Nanobody design against an ASCH domain-containing protein

The target, an Erwiniaceae ASCH domain-containing protein or possibly one domain of it: MQYLEIVPRLIPAVRNGTKRHTIRWQEGAVRCGPLTYINQQDPSERLVVWVTEVKTMSLSQAADYLGMSAEWPDPIMLAGMREHYPAIELDSAVVIIHHLSPAATQARFDAGDV

The starting nanobody: DVQLVESGGGLVNPGGSLRLSCAASGRDFSLMIVGWFRQAPGKEREFVVAIAHNGRTKDAVSLEGRFTISRDNAKNTVYLQINSLRPEDTAVYYCASGFPIFIPNPSDPDNWKYWGQGTLVTVSS

Co-folded model of the target and the binder:
Amino acid sequence: MQYLEIVPRLIPAVRNGTKRHTIRWQEGAVRCGPLTYINQQDPSERLVVWVTEVKTMSLSQAADYLGMSAEWPDPIMLAGMREHYPAIELDSAVVIIHHLSPAATQARFDAGDV
Amino acid sequence: DVQLVESGGGLVNPGGSLRLSCAASGRDFSLMIVGWFRQAPGKEREFVVAIAHNGRTKDAVSLEGRFTISRDNAKNTVYLQINSLRPEDTAVYYCASGFPIFIPNPSDPDNWKYWGQGTLVTVSS
């Protein structure tokens, strides 16, 4: 069973399907298939998503890969990621984890695609 | 960490104008997206307008351009100009900020990390 902690303020975006990826650094391997998000401040609140793709790249490549270069230039990306990873650098190898919404994940389980 | 303090609220007549300020302390405010929300009595916080690091803005469609946001990064301050004030604009106005990577939906108050304590705007007849 694989899981990731998530800050509470991002859970609504996962639940409603607007958050379809997460960027992680030094948190261990994640593979395609079921993944449980666990509320960092309330472990009883959990959301299951289906991981569809896992990519590794430097942090400096992430904004362009995600189509967000205008919104997330290097200083903004670095400052934002340092809220969670104080030692991260632009050349750090990050993992970008793509996943379905919880609703689409449930539909996949209901169709028997486990 | 960022601390936000709103000011400039008060009592104003319908049709009037008011300028609110959001003063920030802490690092990286110039790199953050900054937004204004409002909360009328008995209602949920409602998105008003936001401004990105590069000055690009997004406003709530229903506000008809009466709300203008601007930023002065040298003073670590964001302003909200409210024109043609109406009684339904009566609310506590809140400043919010955060890094855009962690705000996937700016209209959702739950996505924002840093909040001020609010400033009251009252529009009376």

The target site is largely helical. One stretch includes Arg9, Leu10 and Pro12; another runs from Ala70 to His84, with nonpolar Trp72, Ile76 and Met77 between acidic Glu71 and Glu83. The nanobody meets it with all three CDR loops, chiefly CDR3.

Numbering is sequential along each chain, not by an antibody scheme, and all mutations are in the binder. Every structure and outcome here is computed; none is measured.

1. What happens when the starting design takes L31Y, F102Y, S107R and N111P together? Prediction: a large loss. Before the change, CDR1's Leu31 rests on target Pro75 and Ile76. In CDR3, Phe102 meets target Leu10, Gly80 and His84, Asn111 hydrogen-bonds to the backbone of target Arg9, and Ser107 has no lasting contact. The variant cannot be placed reliably, and no single mutation can be blamed.

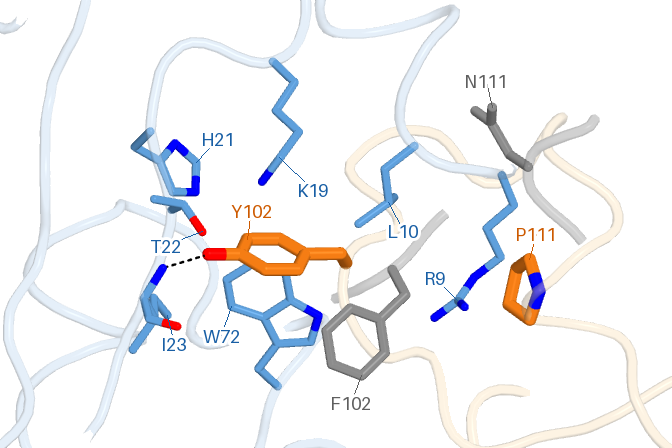
F102Y and N111P, with old side chains gray, new ones orange and target residues, including Arg9, Leu10 and Trp72, blue. Only one of the repeated predictions is pictured each time, with dashes for its possible hydrogen bonds; the text goes by what most predictions agree on, which may be fewer bonds.

2. What about N111I alone? Prediction: it is expected to reduce affinity sharply. Isoleucine's hydrocarbon side chain cannot reproduce asparagine's hydrogen bond to the backbone of target Arg9, and its branched bulk may fit CDR3 poorly. With no dependable model of the complex, that remains an inference.

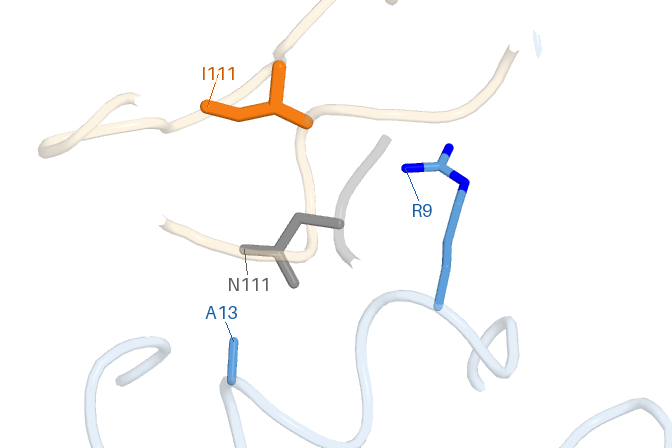
N111I overlaid on the earlier pose, with target Arg9 and Ala13.

3. How does K113A, in CDR3, fare? Prediction: it underperforms in silico. Lys113 forms a salt bridge with target Glu83 while lying against the similarly charged target Arg9. Alanine still touches that arginine but gives up the bridge, which may matter more than the repulsion removed. Binder His53 also loses target Glu71, and binder Asp110 loses target Pro12.

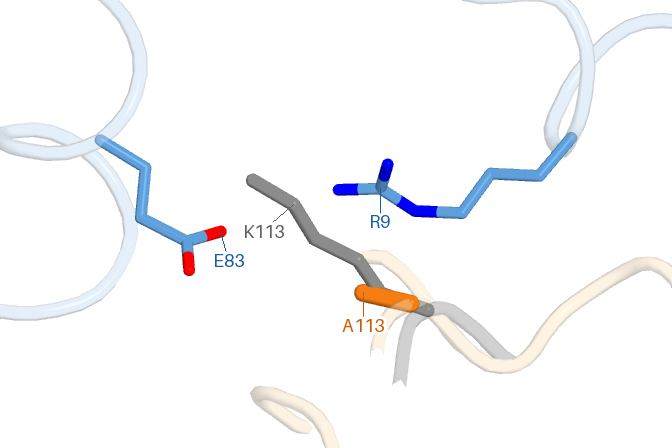
K113A with target Arg9 and Glu83.

4. What follows from L31S, M32D, K113I and Y114K? Prediction: the design is expected to bind far worse, and no convincing complex emerges. Serine shrinks the Leu31 side chain that covers target Pro75 and Ile76, while Met32 has no regular partner. Binder Lys113 and Tyr114 both engage target Glu83, so replacing them together is a plausible cause, though not an isolated one.

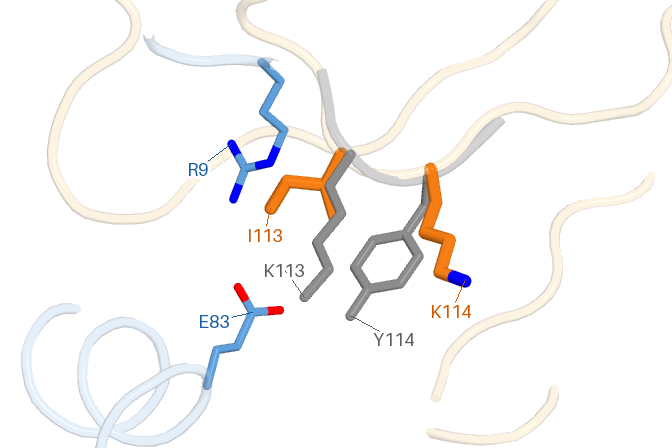
K113I and Y114K overlaid on the earlier pose, with target Arg9 and Glu83.

5. What does D28Y do in CDR1? Prediction: essentially no change by the score, so it is not kept. Asp28 only grazes target Ala79, whereas tyrosine settles against it. An added contact need not bring a predicted gain.

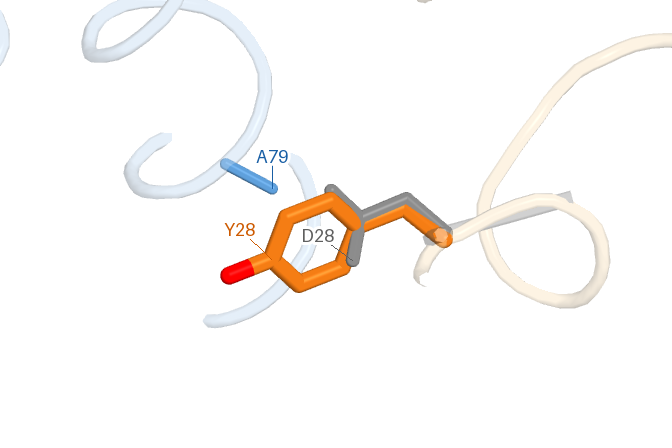
D28Y with target Ala79.

6. And Y114T, at the end of CDR3? Prediction: a large loss, with no trustworthy binding arrangement. Tyr114 hydrogen-bonds to target Glu83. Threonine also carries a hydroxyl, but on a much shorter side chain that probably cannot reach the carboxylate.

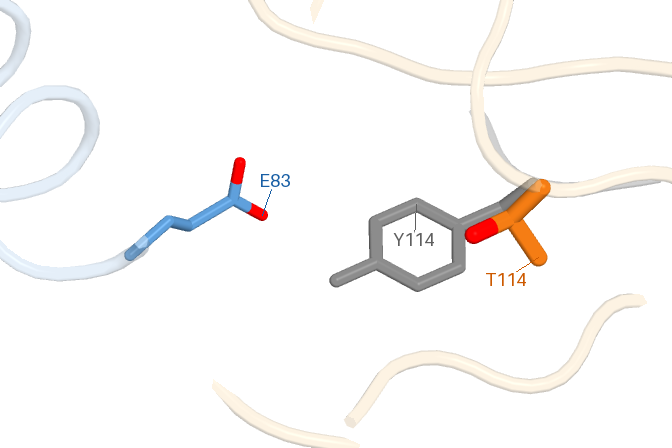
Y114T overlaid on the earlier pose, with target Glu83.

7. How does H53Y, in CDR2, compare? Prediction: it outperforms the start in silico and becomes the running best. His53 lies against target Glu71, Pro73 and Ile76. Tyrosine keeps the proline and isoleucine contacts and adds a hydrogen bond to the backbone of target Ala70, so its longer reach probably helps. Elsewhere, Ile101 gains target Gly80, while Phe102 loses target Leu10 and Asn111 its bond to target Arg9.

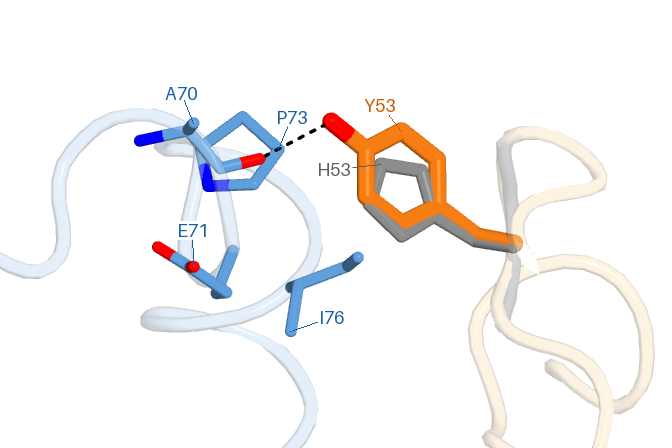
H53Y with target Ala70, Glu71, Pro73 and Ile76.

8. What if M32Y, F99W, I101F and P104S are added? Prediction: the result is far inferior by the score. In the running best, Phe99 covers target Ala79, Gly80 and Glu83, and Ile101 nestles against target Trp72, Met77, Gly80 and Met81. Binder Met32 and Pro104 make little or no contact. Larger rings may crowd the helix, but the variant's placement is too uncertain to tell.

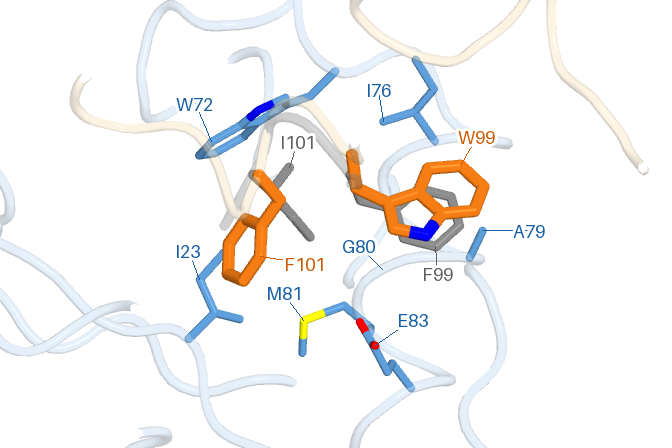
I101F and F99W with target residues including Trp72, Ile76, Gly80 and Glu83.

9. What is the effect of F102V? Prediction: it is expected to reduce affinity greatly, and the complex is left ill defined. The Phe102 ring in CDR3 sits against target Gly80 and His84. Glycine leaves room for a flat ring to approach a helix, and valine is probably too short to fill that space.

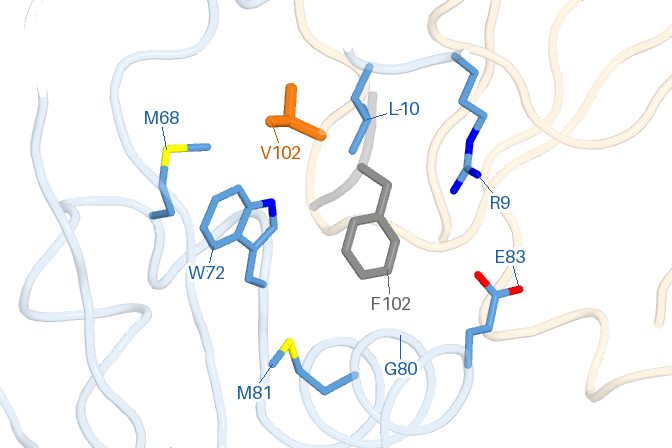
F102V overlaid on the earlier pose, with target residues including Leu10, Trp72 and Gly80.

10. Where does V34Y, in CDR1, leave the design? Prediction: it is modelled to bind worse. Neither side chain holds a contact with the target. Binder Tyr53 gains target Glu71 while binder Pro100 loses target Trp72, so the added bulk may shift the loops indirectly.

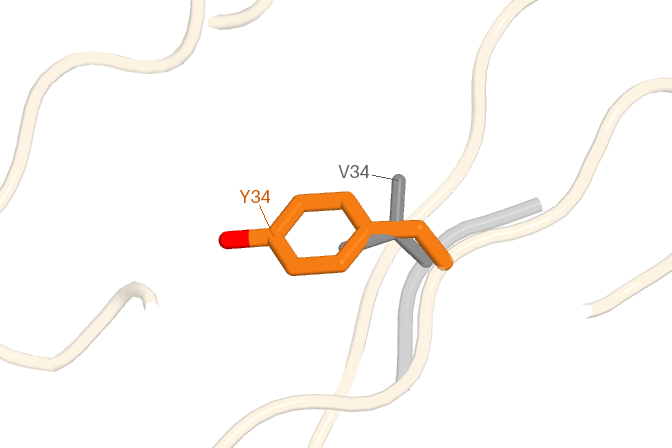
V34Y, with no target residue near enough to draw.

11. How do D28G, L31P, F99Y and D110T perform together? Prediction: they underperform heavily in silico. Gly28 loses a faint contact with target Ala79, and Pro31 meets that alanine in place of target Pro75 and Ile76. Tyr99 retains phenylalanine's partners. Thr110 only skims target Arg9 and Pro12, whereas Asp110 sits against the proline. Poorer packing in both loops may contribute.

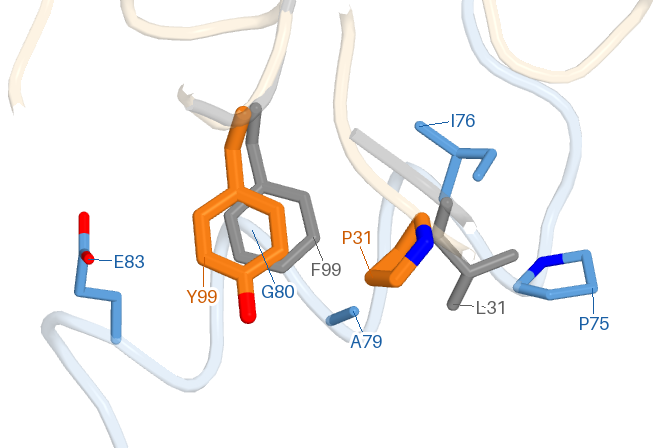
F99Y and L31P with target Pro75, Ile76, Ala79, Gly80 and Glu83.

12. What does N111P do by itself? Prediction: a gain, and it joins H53Y in the running best. Asn111 by now only brushes target Arg9 and Ala13; Pro111 hydrogen-bonds to that arginine through its own backbone. Binder Tyr53, Phe102 and Pro104 pick up target Glu71, Leu10 and Thr18, respectively. Proline, unlike isoleucine, may lock CDR3 into a suitable shape. Design 1 also carries it, so a group's outcome is a poor guide to each member.

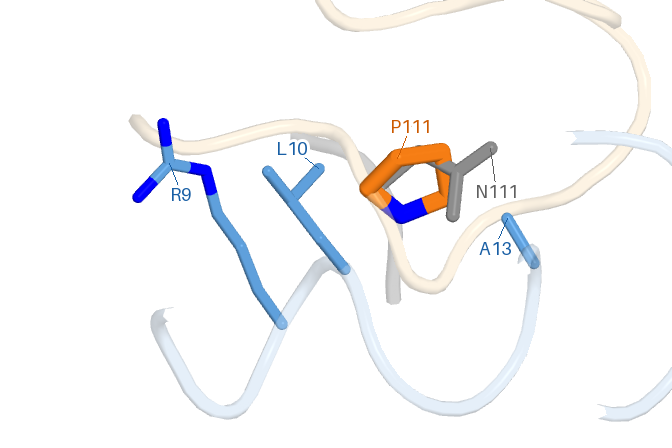
N111P with target Arg9, Leu10 and Ala13.

13. What comes of V34F, P104V, S107R and K113A? Prediction: binding is expected to be much worse, with no credible docking. Binder Val34 and Ser107 have no stable target partners, but Pro104 touches target Thr18 and Lys113 pairs with target Glu83. Designs 3 and 10 cast suspicion on the missing salt bridge and the bulk at binder position 34, without settling the cause.

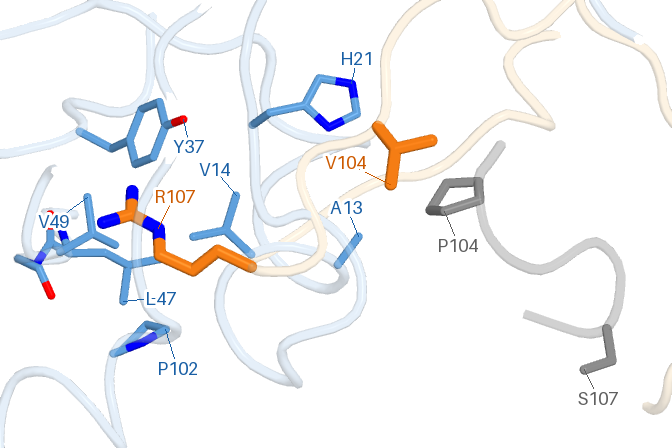
S107R and P104V overlaid on the earlier pose, with target residues including Ala13, Val14 and His21.

14. How does the design respond to F99N? Prediction: a steep loss, leaving the binding geometry unresolved. Phe99 spreads across target Ala79, Gly80 and Glu83. The small alanine and glycine probably offer a shallow surface that suits a broad nonpolar ring more than a short polar amide.

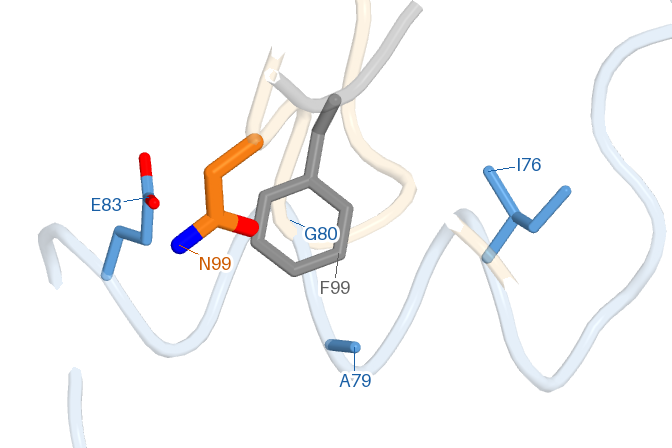
F99N overlaid on the earlier pose, with target Ile76, Ala79, Gly80 and Glu83.

15. What about K113N? Prediction: it is far inferior by the score and cannot be positioned with confidence. Asparagine lacks both lysine's charge for target Glu83 and its long chain to lay against target Arg9. Together with the alanine result, this suggests that the salt bridge matters.

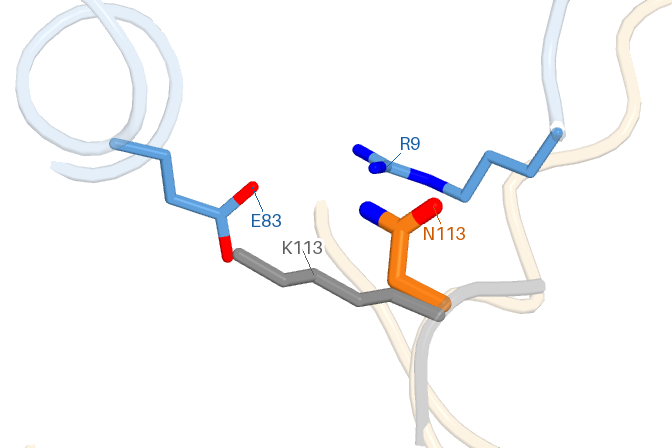
K113N overlaid on the earlier pose, with target Arg9 and Glu83.

16. What do Y53F, R56F, F99I and P111T bring? Prediction: they are expected to reduce affinity severely. Phe53 lacks the hydroxyl to bond with target Ala70, Ile99 has no ring for target Ala79 and Gly80, and Thr111 removes proline's constraint near target Arg9. Binder Arg56 is only lightly touching target Glu71 beforehand. No reliable complex results, and these effects cannot be separated.

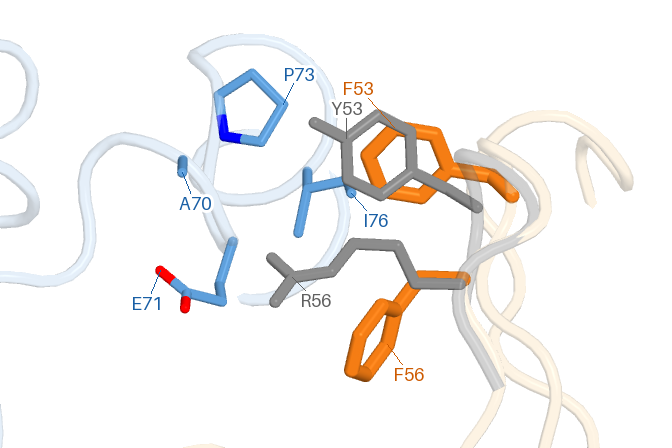
Y53F and R56F overlaid on the earlier pose, with target Ala70, Glu71, Pro73 and Ile76.

17. How does a design with I33L, K58Y, I101M and D110S fare? Prediction: it is expected to bind better, and all four mutations enter the running best. Met101 keeps isoleucine's contacts with target Trp72 and Gly80 and exchanges target Met81 for Ile76 and Met77. Ser110, like aspartate, rests on target Pro12, while binder positions 33 and 58 make no consistent contact before or after. Flexible methionine may follow this nonpolar surface more closely, but its contribution is not isolated.

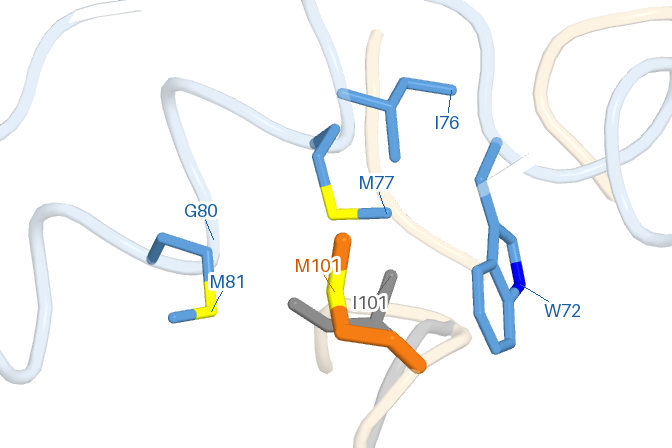
I101M with target Trp72, Ile76, Met77, Gly80 and Met81.

18. What happens with L31F, Y53W, P111S and K113Y? Prediction: a large loss. Phe31 adds target Ala79 to leucine's contacts, Trp53 bonds to the backbone of target Glu71 instead of Ala70, and binder Pro104 gains target Ala13. However, Ser111 loses the bond to target Arg9, and Tyr113 the salt bridge to target Glu83. The extra packing apparently does not compensate.

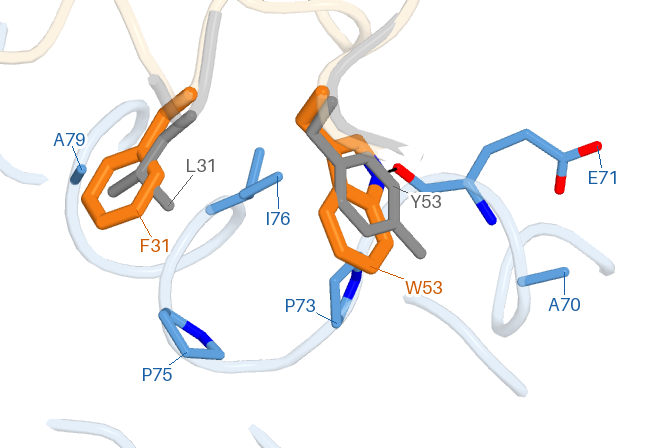
Y53W and L31F with target Ala70, Glu71, Pro73, Pro75, Ile76 and Ala79.

19. What is the outcome of Y53H, N54D, M101I and P111D? Prediction: the design underperforms by a wide margin in silico. His53 loses target Ala70 and Glu71, and Ile101 trades target Ile76 and Met77 for Met81. Asp54, like asparagine, hardly reaches target Ala70. Asp111 keeps the backbone bond to target Arg9, but binder Asp108 loses its hydrogen bond to target Asn16. Undoing earlier gains probably contributes, in unknown shares.

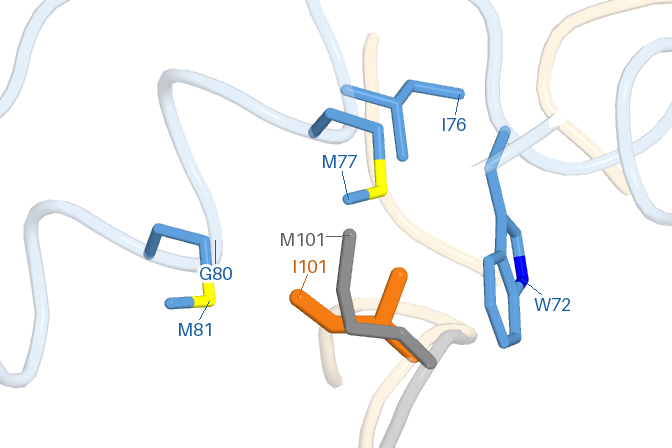
M101I with target Trp72, Ile76, Met77, Gly80 and Met81.

The overall best is design 17, carrying I33L, H53Y, K58Y, I101M, D110S and N111P. It is predicted to bind far better than the start, with a confidently modelled interface.

Its sequence: DVQLVESGGGLVNPGGSLRLSCAASGRDFSLMLVGWFRQAPGKEREFVVAIAYNGRTYDAVSLEGRFTISRDNAKNTVYLQINSLRPEDTAVYYCASGFPMFIPNPSDPSPWKYWGQGTLVTVSS

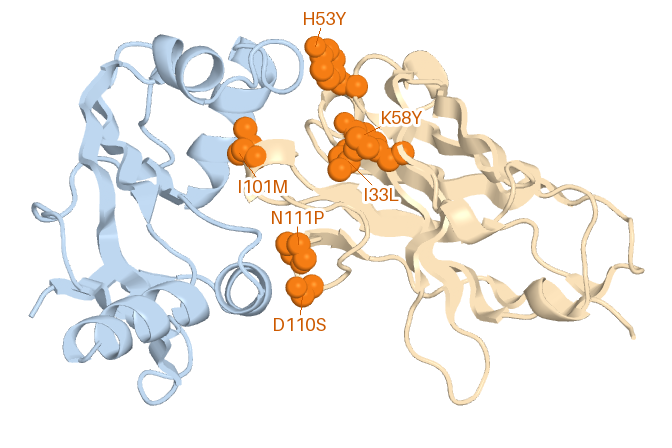
The final complex, with the target pale blue, the binder pale orange and side chains that differ from the start as orange spheres.

What, then, does this target want? The predictions favor a nonpolar CDR3 core: phenylalanines at binder positions 99 and 102 over the helix around target Gly80, with binder Pro100 and Met101 against target Trp72 and Ile76. Methionine's support comes only from combined mutations. Alongside, they favor binder Leu31 on target Pro75 and Ile76, and binder Tyr53, whose ring packs while its hydroxyl reaches the target backbone.

Around that core, they favor binder Pro111 beside target Arg9, and binder Lys113 and Tyr114 as charged and hydrogen-bonding partners for target Glu83. They disfavor shrinking either phenylalanine, shortening those partners, or placing isoleucine at binder position 111 or an aromatic ring at binder position 34.